# Shaping a nanobody against a DUF4174 domain

A glutamate on one of the target's helices is the landmark of this site: the nanobody meets its negative charge with arginines and a tyrosine. The target is a DUF4174 domain-containing protein from Microbulbifer, and the binder is a 113-residue VHH. All structures and binding effects described here are computed, and none is measured.

Target sequence: MKSLVFTTLCLLLAQAGNAEDEGMENLSPLQWQNRILLVRSPKAAPDAEHQLRAAETAISERHLLWFLITAEGIRTNHAGTVSKQFTPNILERYFADQGTNVVLIGKDGGVKARARSLDLEAIFSLIDSMPMRREEMRRQAE

Starting binder: DVQLQASGGGSVQAGGSLRLSCVASQNTSVILLMGWYRQVPGSQRERVALITADGASYAGSVEGRFTISRDNAKNSIYLQMNNLKPEDSAVYYCRAIDYSVYWGQGTQVTVSS

Co-folded model of the target and the binder:
């Protein structure tokens, strides 16, 4: 009796530990849930992070998750964990060219904009022009 | 621009070890990603081992045998390759990403049976 219970507990702990250690590896789990703002910032992270955190309400209203990739590590408003593969996967998929440091991704998983620098007002204006965002705002006004 | 100089390739018998080095022309503490890729003739370059501020990641085929490390004081990364197999034979390329993407010249690794 005690051995069977102990074995079951060990299996559950091993499964839970493996799930927690892997974390999110890419943006696929966020599709149809969130718009995504990716920012690559090797040197200017404090200013970009301050701007993003200061705009928390406007970001939340638009279902926007942001990921700020710096040489010191990733910063984000995403509550979950990311795996060690996340940053390499993002850099290789979305930042393969020169001149792109900001990428906006729609809820459908498609790239909606690329820019050299973060202009959050421009990002919000672009999001607000999208049909899905206009429908969201109409539902909220009801 | 970042220049990358890779070294440490060579020939070794299966089961042997090699250590690759890659020296960057600028401070690696401002580089988002550094790592190693390899290419066998007729194939695309494949990821081997990458390092960011969030840690290291490995291709499944090398996990447990290869170790990537970074030494910011020397602007370098290293790839310790243990228990080498003939299928590890390839040209190994160092890569770096900051505001741009940089590749080093390849270094040949040949593992004989």
């Amino acid at each position: 009796m005690k051995s069977l219970v102990f074995t079951t507990l060990c299996l559950l702990l091993a499964q839970a530990g493996n799930a927690e250690d892997e974390g999110m590896e890419n943006l696929s789990p966020l599709q149809w849930q969130n718009r995504i703002l990716l920012v690559r910032s090797p040197k200017a992270a404090p200013d970009a992070e301050h701007q993003l955190r200061a705009a928390e309400t406007a970001i939340s209203e638009r279902h926007l998750l942001w990921f700020l990739i710096t040489a010191e590590g990733i910063r984000t408003n995403h509550a979950g964990t990311v795996s060690k593969q996340f940053t390499p996967n993002i850099l290789e998929r979305y930042f393969a060219d020169q001149g792109t440091n900001v990428v906006l991704i729609g809820k459908d998983g498609g790239v909606k904009a690329r820019a050299r620098s973060l202009d959050l007002e421009a990002i919000f204006s672009l999001i607000d022009s999208m049909p899905m965002r206009r429908e969201e705002m109409r539902r909220q006004a009801e | 621009d970042v220049q990358l100089q890779a070294s440490g390739g060579g020939s070794v018998q299966a089961g042997g070890s090699l250590r690759l080095s890659c020296v960057a022309s600028q401070n690696t503490s401002v580089i988002l990603l550094m790592g190693w890729y390899r290419q066998v003739p007729g194939s695309q370059r494949e990821r081997v081992a990458l390092i960011t501020a969030d840690g290291a990641s490995y291709a499944g085929s090398v996990e447990g045998r290869f170790t990537i490390s970074r030494d910011n004081a020397k602007n370098s990364i290293y790839l310790q390759m243990n228990n080498l197999k003939p299928e590890d034979s390839a040209v190994y390329y160092c890569r770096a990403i900051d505001y741009s993407v940089y590749w080093g010249q390849g270094t040949q690794v040949t593992v004989s049976s």

Numbering runs sequentially along each chain, without an antibody scheme. The glutamate is target Glu92, which forms salt bridges with binder Arg47 and Arg95 and a hydrogen bond with binder Tyr37. Its helix also presents Thr87, Pro88 and Leu91, while target Arg40 and Pro42 face the binder's CDR1 and CDR3. Each design makes one change to the baseline, the best design so far.

## L32Q

Once L32Q is introduced, the nanobody is predicted to become a far weaker binder. In the baseline, CDR1 residue Leu32 nestles among target Arg40, Pro42, Ile69, Thr70 and Leu91. With glutamine, the complex cannot be modelled reliably, so its contacts are unknown. Burying a polar amide in this largely nonpolar niche is probably costly. Leucine stays.

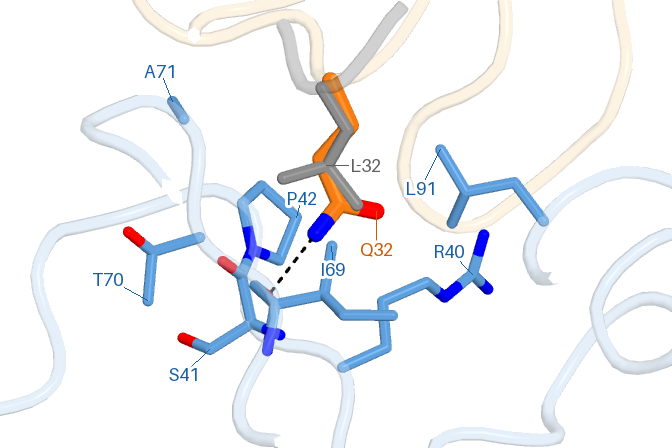
L32Q near target Arg40, Pro42, Ile69, Thr70 and Leu91, with the old side chain gray, the new one orange and the target blue. In every panel, a dashed line is a polar contact in that particular model; the discussion ignores those that don't recur across predictions.

## V30M

What V30M does to predicted binding is improve it. Val30, in CDR1, only grazes target Pro42 and Ala71, whereas the longer, flexible methionine rests against target Lys43. That contact alone does not establish the cause of the gain. Met30 joins the baseline.

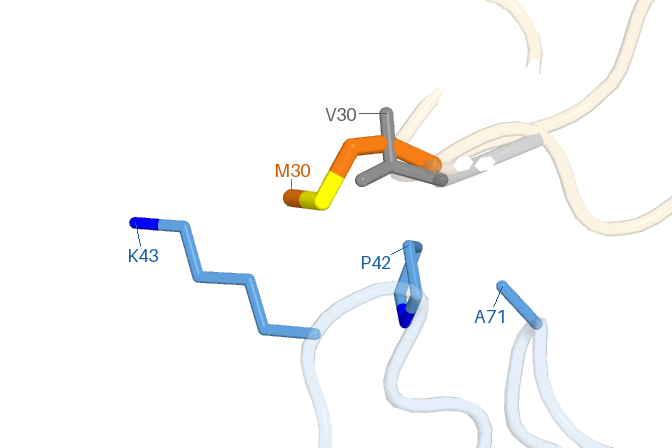
V30M beside target Pro42, Lys43 and Ala71.

## T52V

T52V is expected to leave the binder holding the target less tightly. Valine lies against target Thr87 and Pro88 just as this CDR2 threonine does, but binder Asp54 loses its hydrogen bond to Thr87. The two side chains have similar shapes, which suggests that the threonine hydroxyl helps organize the loop. Thr52 is kept.

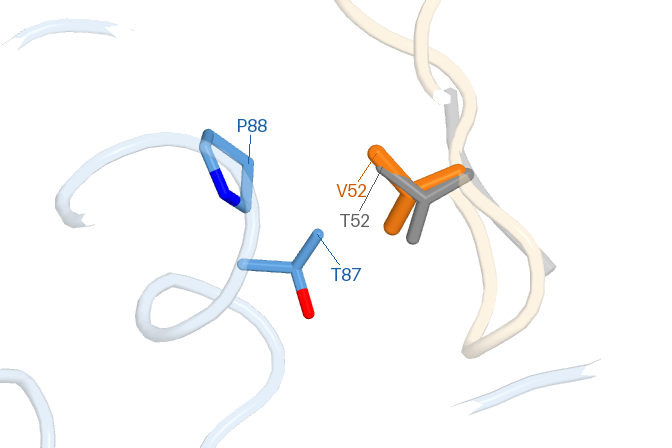
T52V with target Thr87 and Pro88.

## D54Y

Relative to the baseline, D54Y sharply lowers computed affinity. Asp54, in CDR2, hydrogen-bonds to target Thr87, and the tyrosine design yields no dependable binding arrangement. A large ring is plausibly a poor substitute for a compact carboxylate here. The change is dropped.

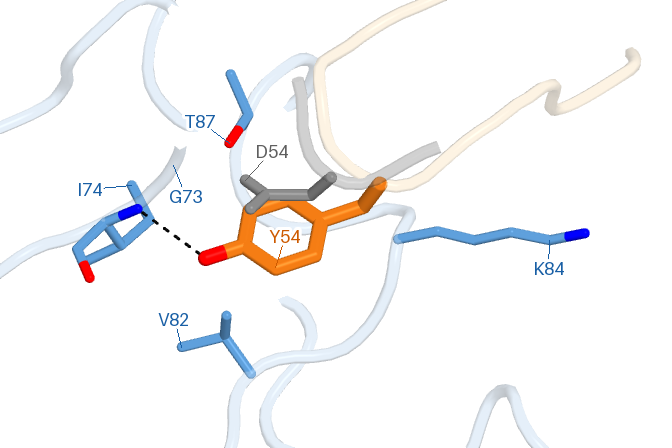
D54Y near target Ile74, Lys84 and Thr87.

## T52P

The T52P design is compared with the baseline, and its predicted binding is judged much worse. Threonine sits against target Thr87 and Pro88, but with proline the binder's placement becomes uncertain. Proline lacks the hydroxyl, as valine does, and also restricts the backbone, which may distort CDR2. Threonine remains.

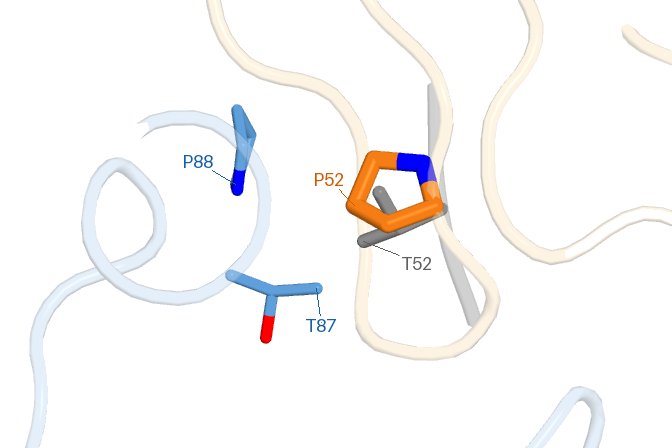
T52P next to target Thr87 and Pro88.

## S100G

With S100G, the nanobody is modelled as neither a tighter nor a weaker binder. Serine and glycine both just brush target Arg40 and Gln98, so this CDR3 side chain appears to contribute little. The baseline keeps Ser100.

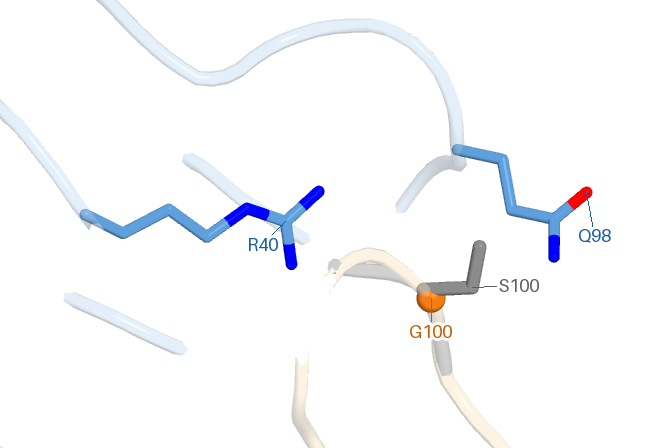
S100G with target Arg40 and Gln98.

## Y99F

The predicted effect of Y99F is to reduce binding. Tyr99, in CDR3, makes a backbone hydrogen bond to target Arg40 and lies against target Pro42 and Asn101. Phenylalanine preserves all of this, so the contacts do not explain the loss, though the missing hydroxyl is the only chemical difference. Tyrosine stays.

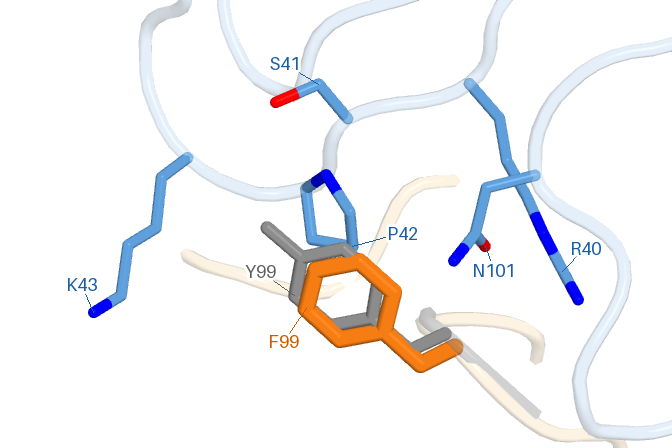
Y99F near target Arg40, Pro42 and Asn101.

## S57R

S57R leaves the binder with a looser predicted hold on the target. Ser57, in CDR2, touches target Gln85. Arginine keeps that contact, reaches target Lys84 and forms a salt bridge with target Asp21, while binder Thr52 parts from target Thr87. The long side chain may unsettle CDR2, a reminder that a new salt bridge need not be a net gain. Ser57 is retained.

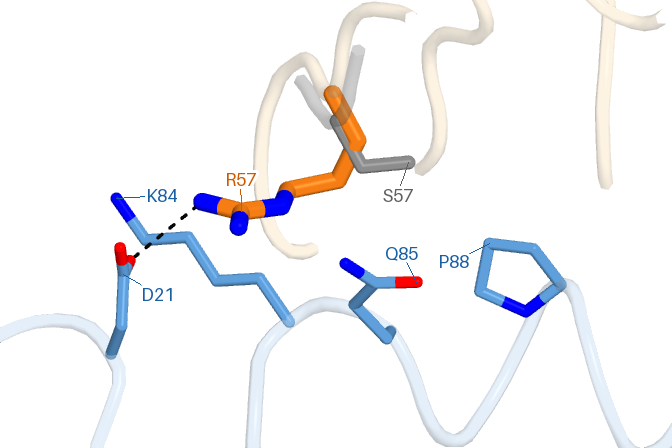
S57R with target Asp21, Lys84 and Gln85.

## Y99L

Against the baseline, Y99L lowers expected affinity. Leucine touches target Arg40 and Pro42 but lacks tyrosine's backbone hydrogen bond and its contact with target Asn101. Binder Asp98 also leaves target Pro42, and binder Val101 leaves target Ala96. A branched aliphatic group seems to support CDR3 less well than the phenol ring, and it is not adopted.

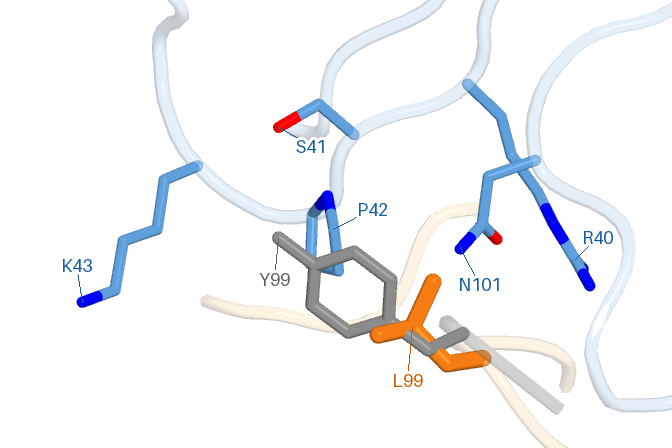
Y99L beside target Arg40, Pro42 and Asn101.

## Y99K

Set beside the baseline, the Y99K design is computed to bind worse. Lysine retains the backbone hydrogen bond to target Arg40 but gives up the packing on target Pro42 and Asn101. A flexible, charged chain probably cannot replace the flat surface of tyrosine, which remains in place.

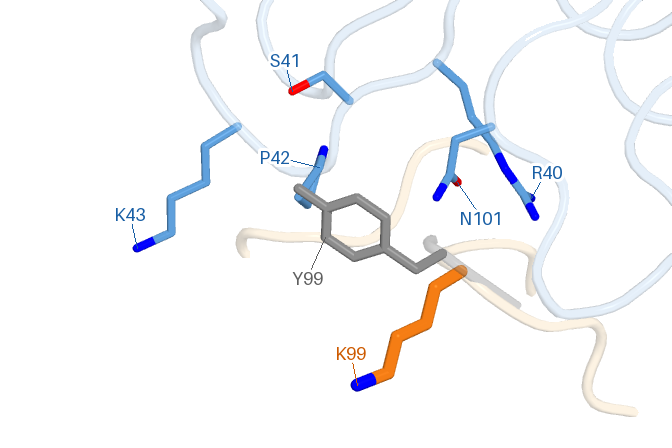
Y99K near target Arg40, Pro42 and Asn101.

## I31F

Once I31F is introduced, the nanobody becomes a tighter binder in the predictions. Isoleucine and phenylalanine alike make only glancing contact with target Ala71, so direct contacts do not account for the gain. The ring might instead influence the shape of CDR1. Phe31 is carried forward with Met30.

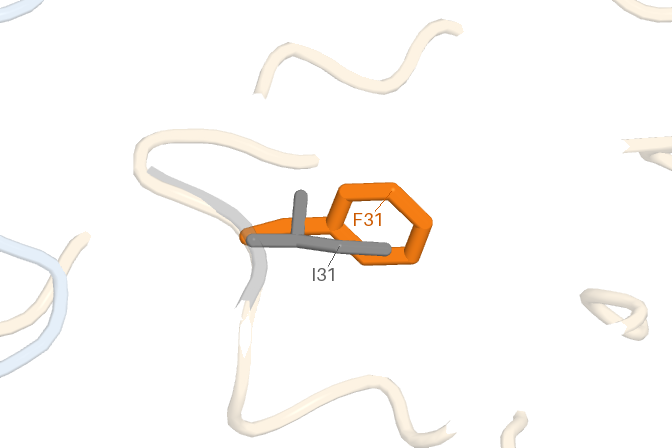
I31F, with no target residue close enough to be drawn.

## D54H

What D54H does to modelled binding is weaken it. In this baseline, Asp54 only skims target Ile74, Lys84 and Thr87. Histidine settles against Lys84, while binder Leu32 loses a contact that this baseline makes with target Ala71. Removing a negative charge near the lysine may cost more than the ring supplies. Aspartate stays.

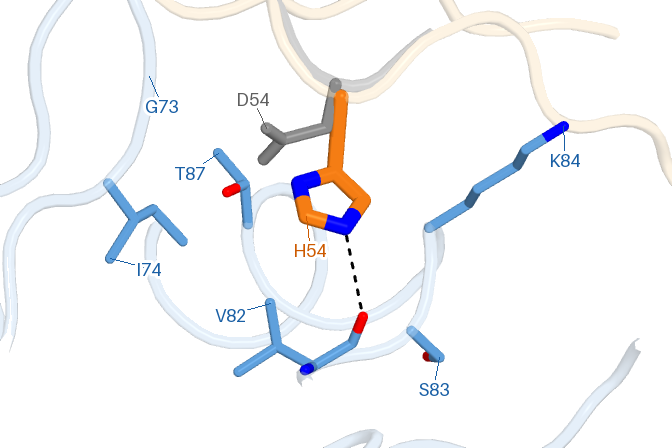
D54H with target Ile74, Lys84 and Thr87.

## Y99F with Phe31 in place

On this baseline, Y99F is predicted to leave the binder attached far less tightly. Phenylalanine again keeps tyrosine's backbone hydrogen bond to target Arg40 and its contacts with target Pro42 and Asn101, although binder Leu32 slips away from target Ala71. The size of the loss is unexplained, but both comparisons favor keeping the hydroxyl. Tyr99 is retained.

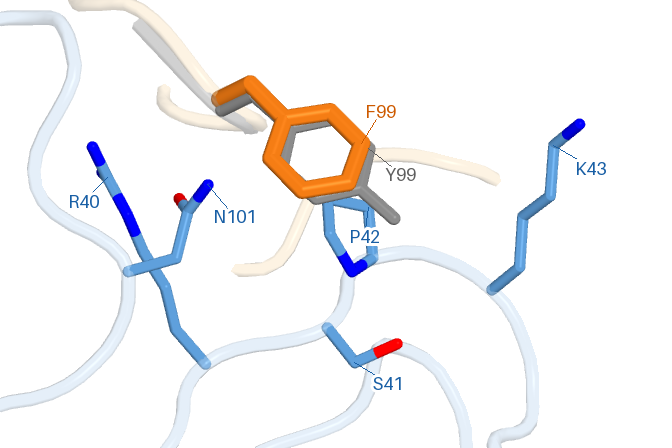
Y99F beside target Arg40, Pro42 and Asn101.

## Y99R

Y99R takes computed affinity below the baseline. Arginine preserves the backbone hydrogen bond to target Arg40 and the contact with target Pro42, but loses target Asn101. Since phenylalanine, leucine and lysine also fall short, the position appears to suit the combination of ring and hydroxyl. Tyrosine stays.

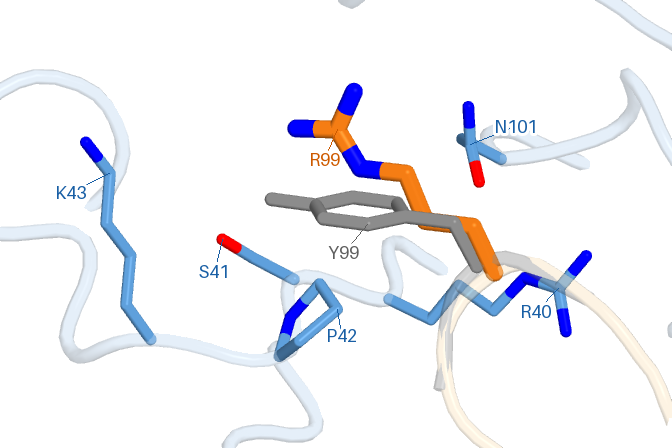
Y99R near target Arg40, Pro42 and Asn101.

## V101D

The V101D design is compared with the baseline, and its predicted binding is judged far better. Val101, in CDR3, rests on target Ala96, whereas aspartate has no persistent target contact. Elsewhere, binder Ser57 gains contacts with target Lys84 and Gln85, binder Leu32 leaves target Ala71, and binder Arg47 loses a hydrogen bond to Gln85. These shifts suggest a slight reseating of the binder, though they do not clearly explain so large a gain. Asp101 enters the baseline.

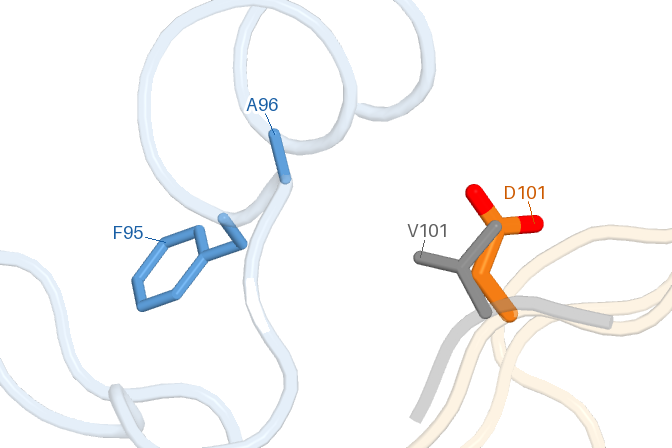
V101D near target Phe95 and Ala96.

## D54T

With D54T, the nanobody is expected to become a much weaker binder. Asp54 hydrogen-bonds to target Thr87 in this baseline. Threonine loses that bond and merely grazes target Ile74, Ser83 and Lys84, while binder Ser57 separates from target Gln85. A small polar residue thus falls short as the rings do, pointing to the carboxylate itself. Asp54 is kept.

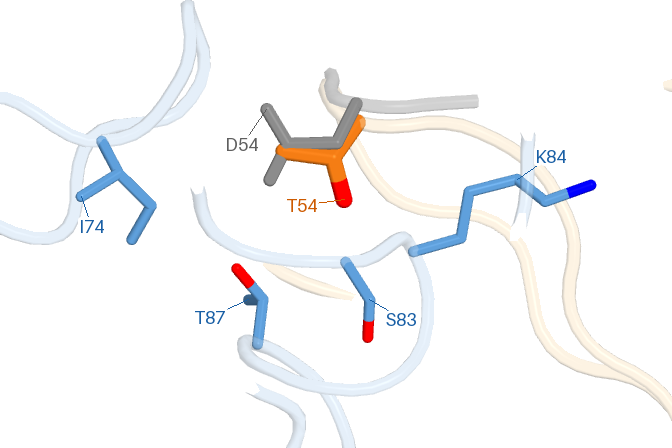
D54T with target Ile74, Ser83, Lys84 and Thr87.

## M30S

What M30S does to predicted binding is essentially nothing. Serine gives up methionine's contact with target Lys43 and only brushes target Pro42 and Ala71, and binder Ser57 loses target Gln85. The Lys43 contact therefore looks dispensable, and the earlier gain may owe more to removing the β-branched valine. Met30 remains.

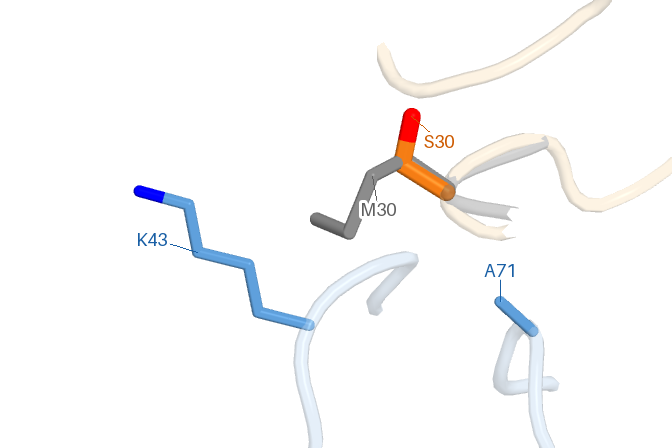
M30S beside target Lys43 and Ala71.

## D98S

D98S is predicted to leave the binder holding the target less tightly. Serine keeps this CDR3 aspartate's backbone hydrogen bond to target Arg40 and its contact with target Pro42. Farther away, binder Met30 loses target Lys43, and binder Ser57 loses target Lys84 and Gln85. The negative charge may help position the binder near the basic Arg40 and Lys43. Asp98 stays.

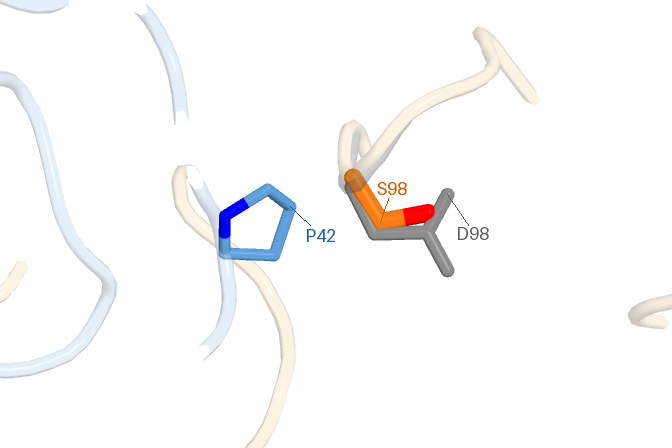
D98S next to target Pro42.

## The resulting design

The best design combines V30M, I31F and V101D. It is predicted to bind far better than the starting nanobody, and its interface is modelled with confidence.

Final binder: DVQLQASGGGSVQAGGSLRLSCVASQNTSMFLLMGWYRQVPGSQRERVALITADGASYAGSVEGRFTISRDNAKNSIYLQMNNLKPEDSAVYYCRAIDYSDYWGQGTQVTVSS

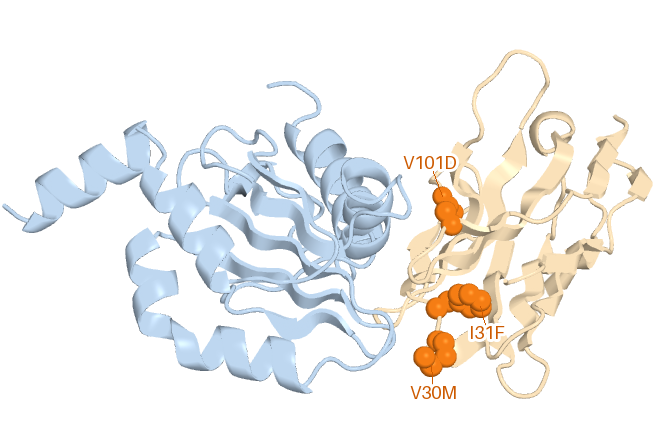
The whole final complex, with the target pale blue, the binder pale orange and the side chains that differ from the start as orange spheres.

## What this target wants from a binder

The predictions favor a nonpolar leucine at binder position 32, in the niche between target Pro42, Ile69 and Leu91. In CDR3 they favor Asp98 and Tyr99, whose backbones bond to target Arg40 and whose side chains seem to need a negative charge and a hydroxyl-bearing ring, respectively. In CDR2 they favor Thr52 against target Thr87 and Pro88, with the carboxylate of Asp54 beside Thr87.

Binder Tyr37, Arg47 and Arg95 supply polar partners for target Glu92, while binder Leu33, Leu50 and Ile97 cover target Pro88 and Leu91. These positions are never varied, so their importance is inferred from the structures alone.

The computed gains come from the rim: methionine at binder position 30, where serine does about as well, phenylalanine at 31 and aspartate at 101. The predictions argue against glutamine at 32, valine or proline at 52, arginine at 57, serine at 98, and every tested replacement for Asp54 or Tyr99.